# A nanobody against a DUF6572 domain-containing protein

An arginine flanked by helical glutamates marks this site on a DUF6572 domain-containing protein from Xanthomonadaceae. The binder is a 122-residue nanobody, and numbering is sequential along each chain shown. All structures and outcomes here are computed, not measured.

Target sequence: MSEFDLDNKHPIPDLGVIDVNSVKKDAGAELHIVIATPLQADERSLERLIRKIEAYLGYIQSDEYSRQCGTPSASTTRIVVDIHPESDRMAFELLSRSRDWVTDNGATLVVAPLDLTPLQ

Starting nanobody: QVQLVESGGGSVQPGESLRLSCQASGRDSNFNSMAWYRQAPGKQRELVARIFPIGYAFYGDSAWGRFTISRDNTRNTVYLQMTSLNVEDTAVYYCNGENYRGDGRPYIEDYWGRGTQVTVSS

Predicted complex (target, then binder):
């Protein structure tokens, strides 16, 4: 893991892991990218977002994924971006532009703004 | 099996332009990102520009405002349009292709061309 891949202070802190890997009964697999603090529009932040998506696409095309879930497809594999709603609009635009790219590589990209409603 | 072949290098005078091309070929040559790097004598290799399949590009400090990277995904080709060249742009320019591959933890697998010489002199 390179120093570029890990930045504990950044909203996307680790490019080298799958943040959450969830197998849904009868619905296939969901892989979550978790962006718990607002992602800004600086060049480094947008690059980290693109590379995080790349890393997930690499994983779903790996032998490990295939052994667990079969051949990936847009109907059985979801990449869910749980993103802080106050993130810069350029981050949401970049995610929108990435939908076809993700579909072409065997998953469906889902953008899910985090629900910040206070609990209790 | 993967080959990256650069072309378009040569000698020019300050202020002139060049367009570099890099064609990727082979079975695993559909890279997630492609880039140009350069290395001048006695210096470390540095990023000039990188482009992703969605068309988003990043530029190194030395290239900003003067160089443009573009990509033709149907031909597996990346281009670098260089303008307003100066003597400090003299270097070997290398094509780079990257894929993320992994077994539970993604890693970068990258490939390099042999380079093309750009020389800027009066």

That arginine, target Arg51, initially meets binder Phe52 and Glu98. The binder's CDR2 loop covers target Ile50 and Trp101, while CDR3 reaches target Gly16 and Ala55. Each trial modifies, and is compared with, the parent sequence, the best design so far. Only improvements are carried forward.

## Trial 1: I54E

The predicted outcome of I54E is a loss of binding. In CDR2, Ile54 rests against target Ile50, Leu94 and Trp101, with a backbone hydrogen bond to Arg97. The variant cannot be placed reliably, but a carboxylate presumably suits this nonpolar patch poorly.

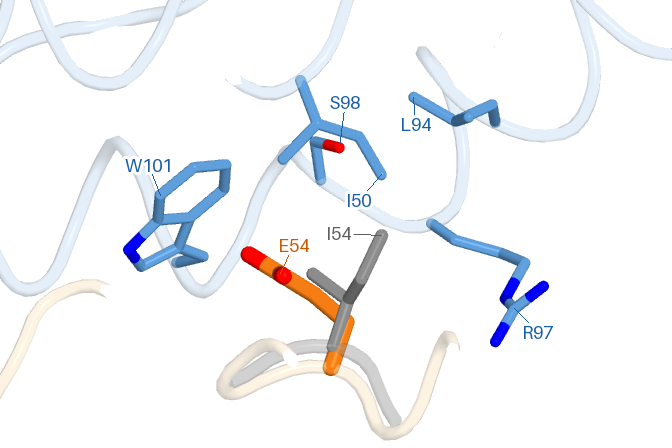
I54E overlaid on the parent pose, old side chain gray and new orange, with target Ile50, Leu94 and Trp101 in blue. Dashes in these pictures mark polar contacts in a single prediction; the discussion ignores those that don't recur across predictions.

## Trial 2: E98Q

E98Q is expected to leave the binder holding the target less tightly. Glu98 in CDR3 forms a salt bridge with target Arg51. Glutamine, similar in size but neutral, gives no dependable structure for the complex, suggesting that the charge matters.

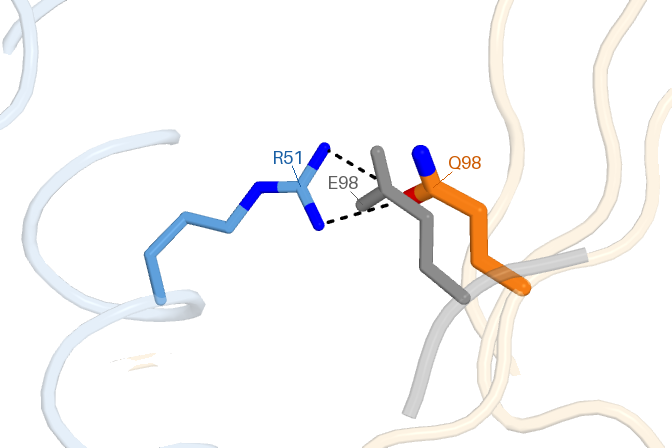
E98Q beside target Arg51.

## Trial 3: S33Y+R105H

Should the binder carry S33Y+R105H, its predicted affinity falls. Ser33 in CDR1 only grazes target Glu54, while Arg105 in CDR3 hydrogen-bonds to the backbone of target Gly16. The new geometry is uncertain, and either tyrosine's bulk or histidine's shorter reach could be responsible.

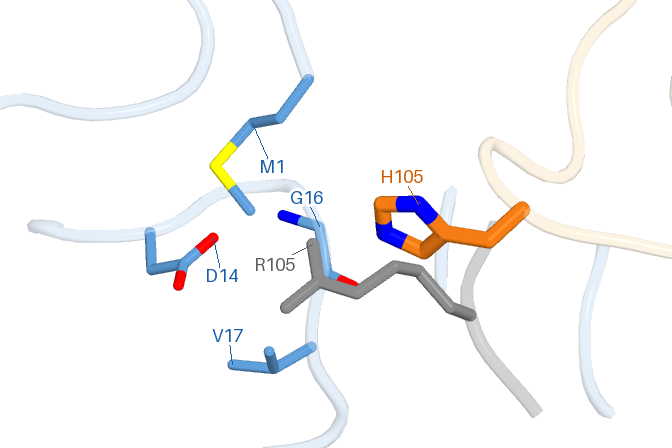
R105H overlaid on the parent pose, near target Asp14 and Gly16.

## Trial 4: Y100D

The computed outcome of Y100D is weaker binding. Tyr100 in CDR3 lies against target Glu54 and Ala55. The variant's placement is unresolved, but aspartate plausibly sacrifices packing while bringing negative charge toward the glutamate.

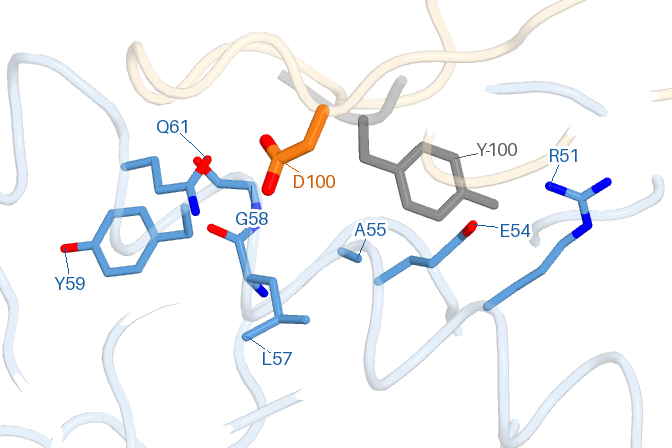
Y100D overlaid on the parent pose, near target Arg51, Glu54 and Ala55.

## Trial 5: F52L+R105N

F52L+R105N is predicted to leave the binder less tightly bound. Phe52 in CDR2 spans target Ile50, Arg51 and Glu54, and binder Arg105 reaches target Gly16. Smaller side chains may weaken both attachments, but no trustworthy arrangement emerges and the effects cannot be separated.

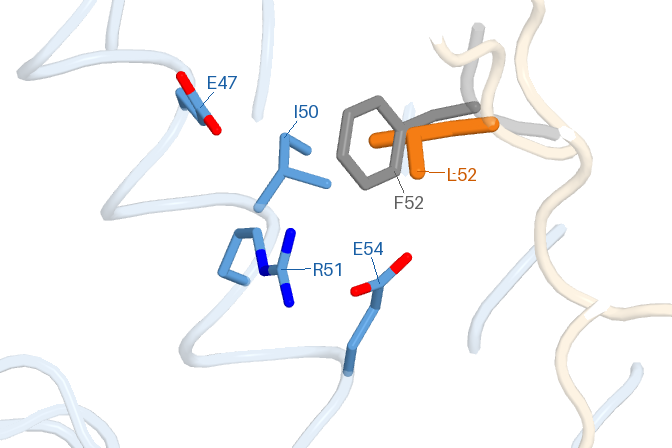
F52L among target Glu47, Ile50, Arg51 and Glu54.

## Trial 6: P106I

Should the binder carry P106I, its modelled affinity rises. Pro106 in CDR3 touches target Gly16 and Ala55. Isoleucine keeps both, reaches Ile18 and makes a backbone-to-backbone hydrogen bond with Gly16, plausibly using the amide hydrogen that proline lacks.

Binder Arg105 loses its own hydrogen bond to that glycine, but binder Phe52 gains contact with target Glu47, and binder Tyr100 meets target Phe4 and hydrogen-bonds to Glu54. P106I enters the parent sequence.

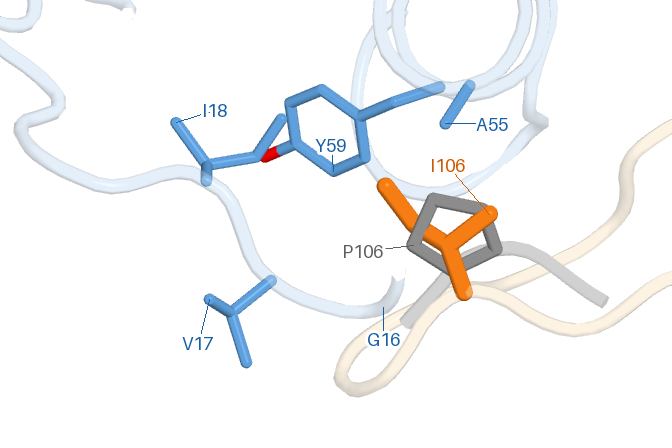
P106I with target Gly16, Ile18 and Ala55.

## Trial 7: Y56V+Y100I

The predicted outcome of Y56V+Y100I is no real change in binding. In CDR2, Val56 keeps tyrosine's contact with target Ile50 but loses Leu94. Binder Ile100 gives up hydrogen bonds to target Arg51 and Glu54, yet retains the packing and adds Gly58. New contacts from binder Ser33 and Ile106 may compensate. Neither replacement is kept.

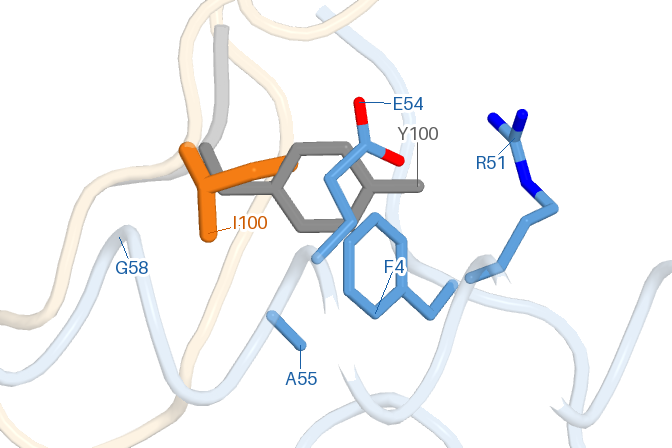
Y100I with target Phe4, Glu54, Ala55 and Gly58.

## Trial 8: P53Q+Y107K

P53Q+Y107K is expected to leave the binder holding the target more tightly. In CDR2, Gln53 exchanges proline's packing against target Trp101 for a hydrogen bond. In CDR3, Tyr107 scarcely reaches target Glu3 and Phe4, whereas lysine forms a salt bridge with Glu3 and touches Met1, as binder Glu109 now does. Either polar pairing could explain the gain, and both replacements are carried forward.

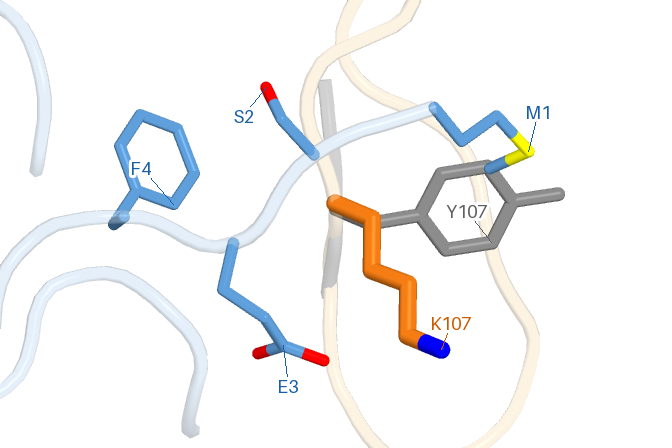
Y107K beside target Met1, Glu3 and Phe4.

## Trial 9: Y100V+D103G

Should the binder carry Y100V+D103G, its computed affinity holds steady. Binder Val100 keeps target Glu54 and Ala55 but loses Phe4 and Arg51. Glycine at CDR3 position 103 removes a negative charge near target Glu64, so reduced repulsion may offset the lost contacts. The parent sequence stands.

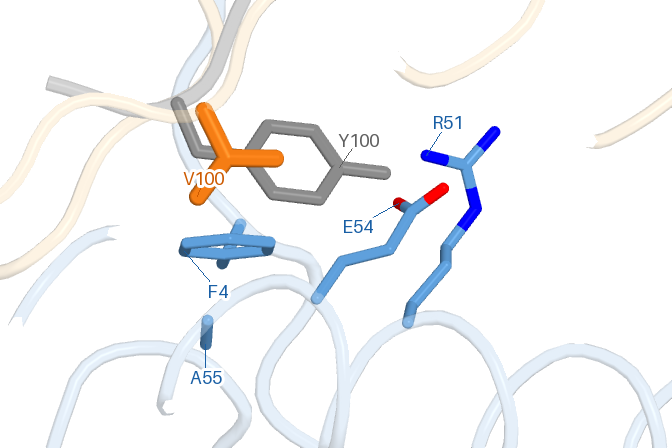
Y100V with target Phe4, Arg51, Glu54 and Ala55.

## Trial 10: I54Y+F58I

The predicted outcome of I54Y+F58I is a large loss of binding. In CDR2, Ile54 contacts target Ile50 and Trp101, while Phe58 covers target Glu43, Glu47 and Ile50. Tyrosine may crowd the first patch, but with paired replacements and no credible placement, the cause remains open.

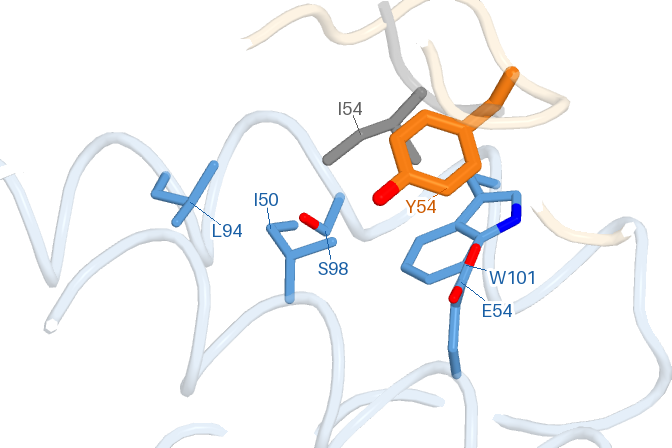
I54Y near target Ile50, Leu94 and Trp101.

## Trial 11: I54L+Y100Q

As modelled, I54L+Y100Q leaves the binder far less tightly bound. Leucine moves the side-chain branch facing target Ile50 and Trp101, and glutamine removes the ring lying against target Phe4, Arg51, Glu54 and Ala55. Either could spoil the fit, and the new contacts cannot be established.

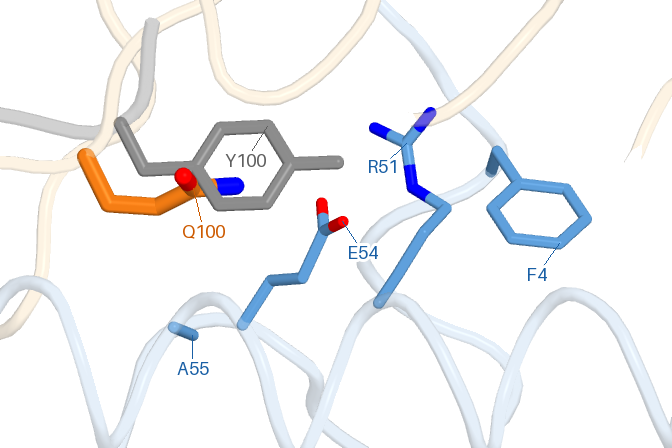
Y100Q with target Phe4, Arg51, Glu54 and Ala55.

## Trial 12: F52Y+G102A

Should the binder carry F52Y+G102A, its predicted affinity rises sharply. Binder Tyr52 preserves phenylalanine's packing and adds hydrogen bonds to target Glu47 and Arg51. In CDR3, Gly102 merely brushes target Ser62, whereas alanine rests against target Tyr59. The hydroxyl seems well matched to its charged neighbours, though the added methyl may also contribute. Both replacements join the parent sequence.

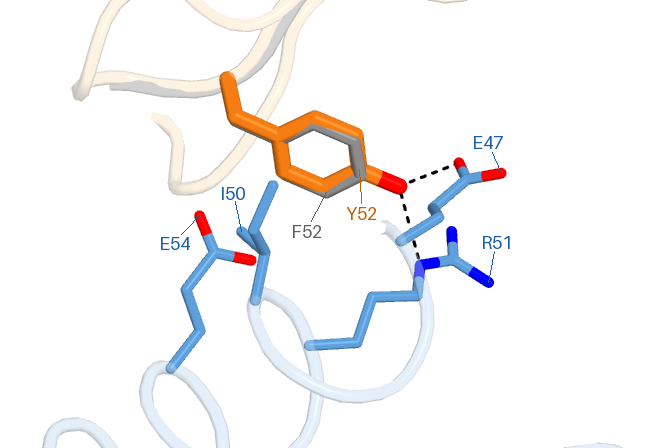
F52Y among target Glu47, Ile50, Arg51 and Glu54.

## Trial 13: Y100W

The computed outcome of Y100W is a large loss of binding. Tryptophan loses target Phe4 and hydrogen-bonds to Glu54 instead of Arg51. Binder Arg101 and Lys107 also release target Met1, and binder Arg105 loses a salt bridge with target Glu3. The larger ring may displace CDR3 from the target's N-terminus.

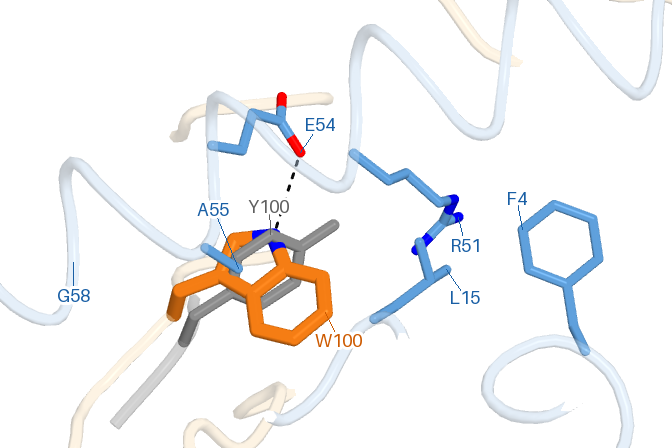
Y100W with target Phe4, Arg51, Glu54 and Ala55.

## Trial 14: I54V

I54V is expected to leave the binder about as tightly bound. Valine retains target Ile50 and Trp101 and adds Ser98, while binder Gln53 gains packing against that tryptophan. A smaller nonpolar side chain with the same beta branch apparently suffices. The parent sequence keeps isoleucine.

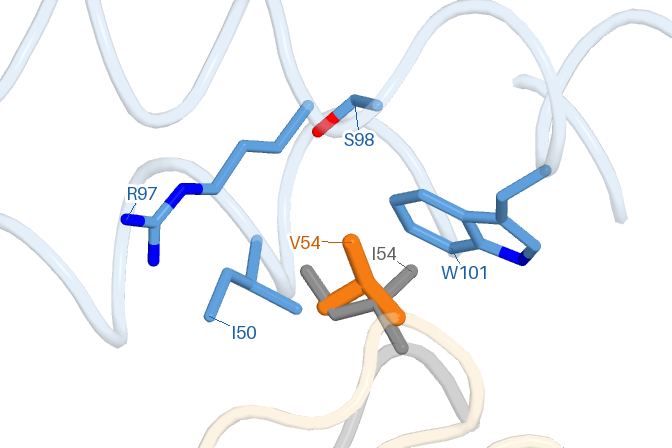
I54V near target Ile50, Ser98 and Trp101.

## Trial 15: F58W+Y100I

Should the binder carry F58W+Y100I, its modelled affinity falls steeply. The pair enlarges the ring facing target Glu43, Glu47 and Ile50 and removes the tyrosine bonded to target Arg51, leaving no well-defined complex. Because Y100I is tolerated in trial 7, suspicion falls on tryptophan, although the surrounding sequence differs.

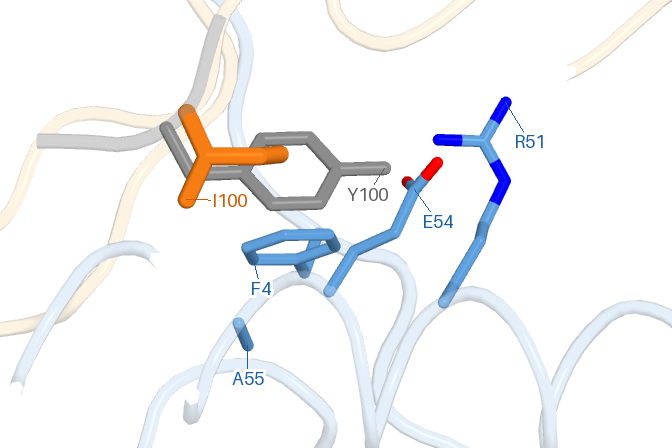
Y100I with target Phe4, Arg51, Glu54 and Ala55.

## Trial 16: F58V

The predicted outcome of F58V is a gain in binding. Valine stays against target Glu43 and Glu47 but loses Ile50, and binder Tyr56 loses target Leu94. These reduced contacts do not explain the improvement. F58V is carried forward.

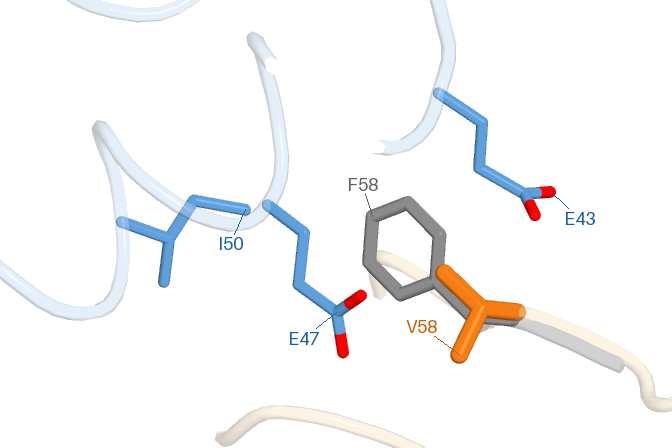
F58V beside target Glu43, Glu47 and Ile50.

## Trial 17: Y56H+I106V

Y56H+I106V is predicted to leave the binder holding the target much less tightly. Binder His56 retains target Ile50 but loses Leu46. Binder Val106 keeps the backbone hydrogen bond with target Gly16 but no longer reaches Ile18 or Tyr59. Lost nonpolar packing at either position could account for the decline.

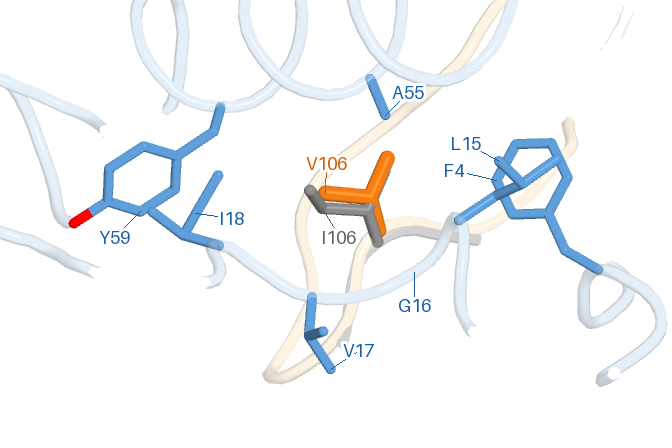
I106V with target Gly16, Ile18, Ala55 and Tyr59.

## Trial 18: S29A

Should the binder carry S29A, its expected affinity holds steady. Neither serine nor alanine at this CDR1 position makes lasting contact with the target. The salt bridge between binder Lys107 and target Glu3 disappears, suggesting that it is dispensable. S29A is not kept.

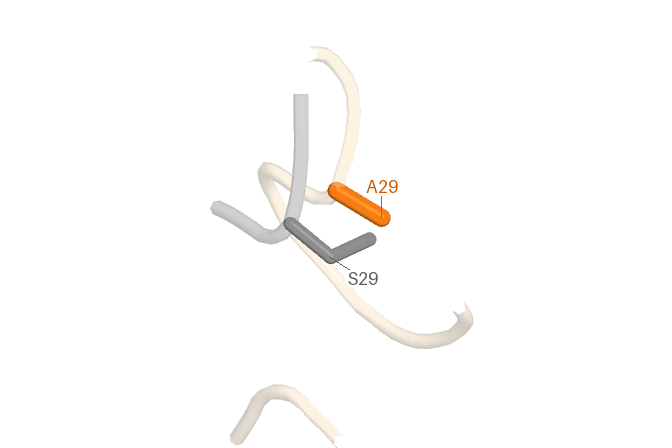
S29A, with no target residue close enough to draw.

## The resulting design

The best design carries F52Y+P53Q+F58V+G102A+P106I+Y107K. Its interface is modelled with confidence, and its predicted binding is far stronger than that of the starting nanobody.

Final sequence: QVQLVESGGGSVQPGESLRLSCQASGRDSNFNSMAWYRQAPGKQRELVARIYQIGYAVYGDSAWGRFTISRDNTRNTVYLQMTSLNVEDTAVYYCNGENYRADGRIKIEDYWGRGTQVTVSS

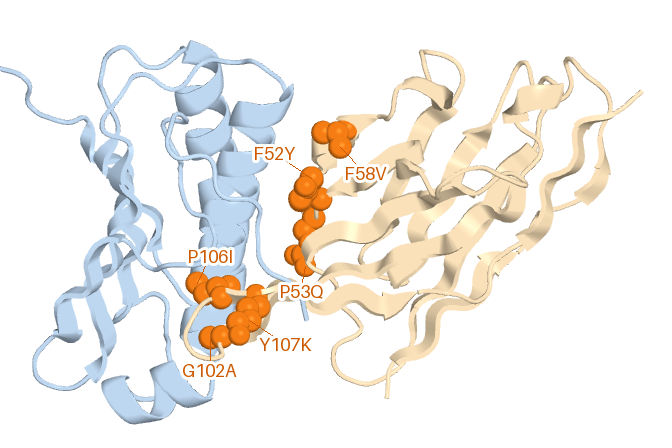
The whole final complex, target pale blue and binder pale orange, with side chains that differ from the start as orange spheres.

## What this target wants from a binder

Around target Arg51, the predictions favor a negative charge at binder position 98 and a ring that can hydrogen-bond at 52, as in the tyrosine introduced alongside Ala102. At binder position 106 they favor isoleucine, which pairs with the backbone of target Gly16 while reaching Ile18 and Tyr59.

In CDR2, they favor isoleucine or valine at 54, against target Ile50 and Trp101, and a compact valine at 58. Binder Gln53 and Lys107, favored as a pair, supply polar partners for target Trp101 and Glu3. Tyrosine suits binder position 100, although isoleucine and valine are tolerated in some combinations.

The predictions argue against neutralizing binder Glu98, placing an acid at 54 or 100, or enlarging 100 to tryptophan. Large rings at binder positions 54 and 58, and joint shortening of 56 and 106, also appear unfavorable, though that evidence comes only from paired replacements.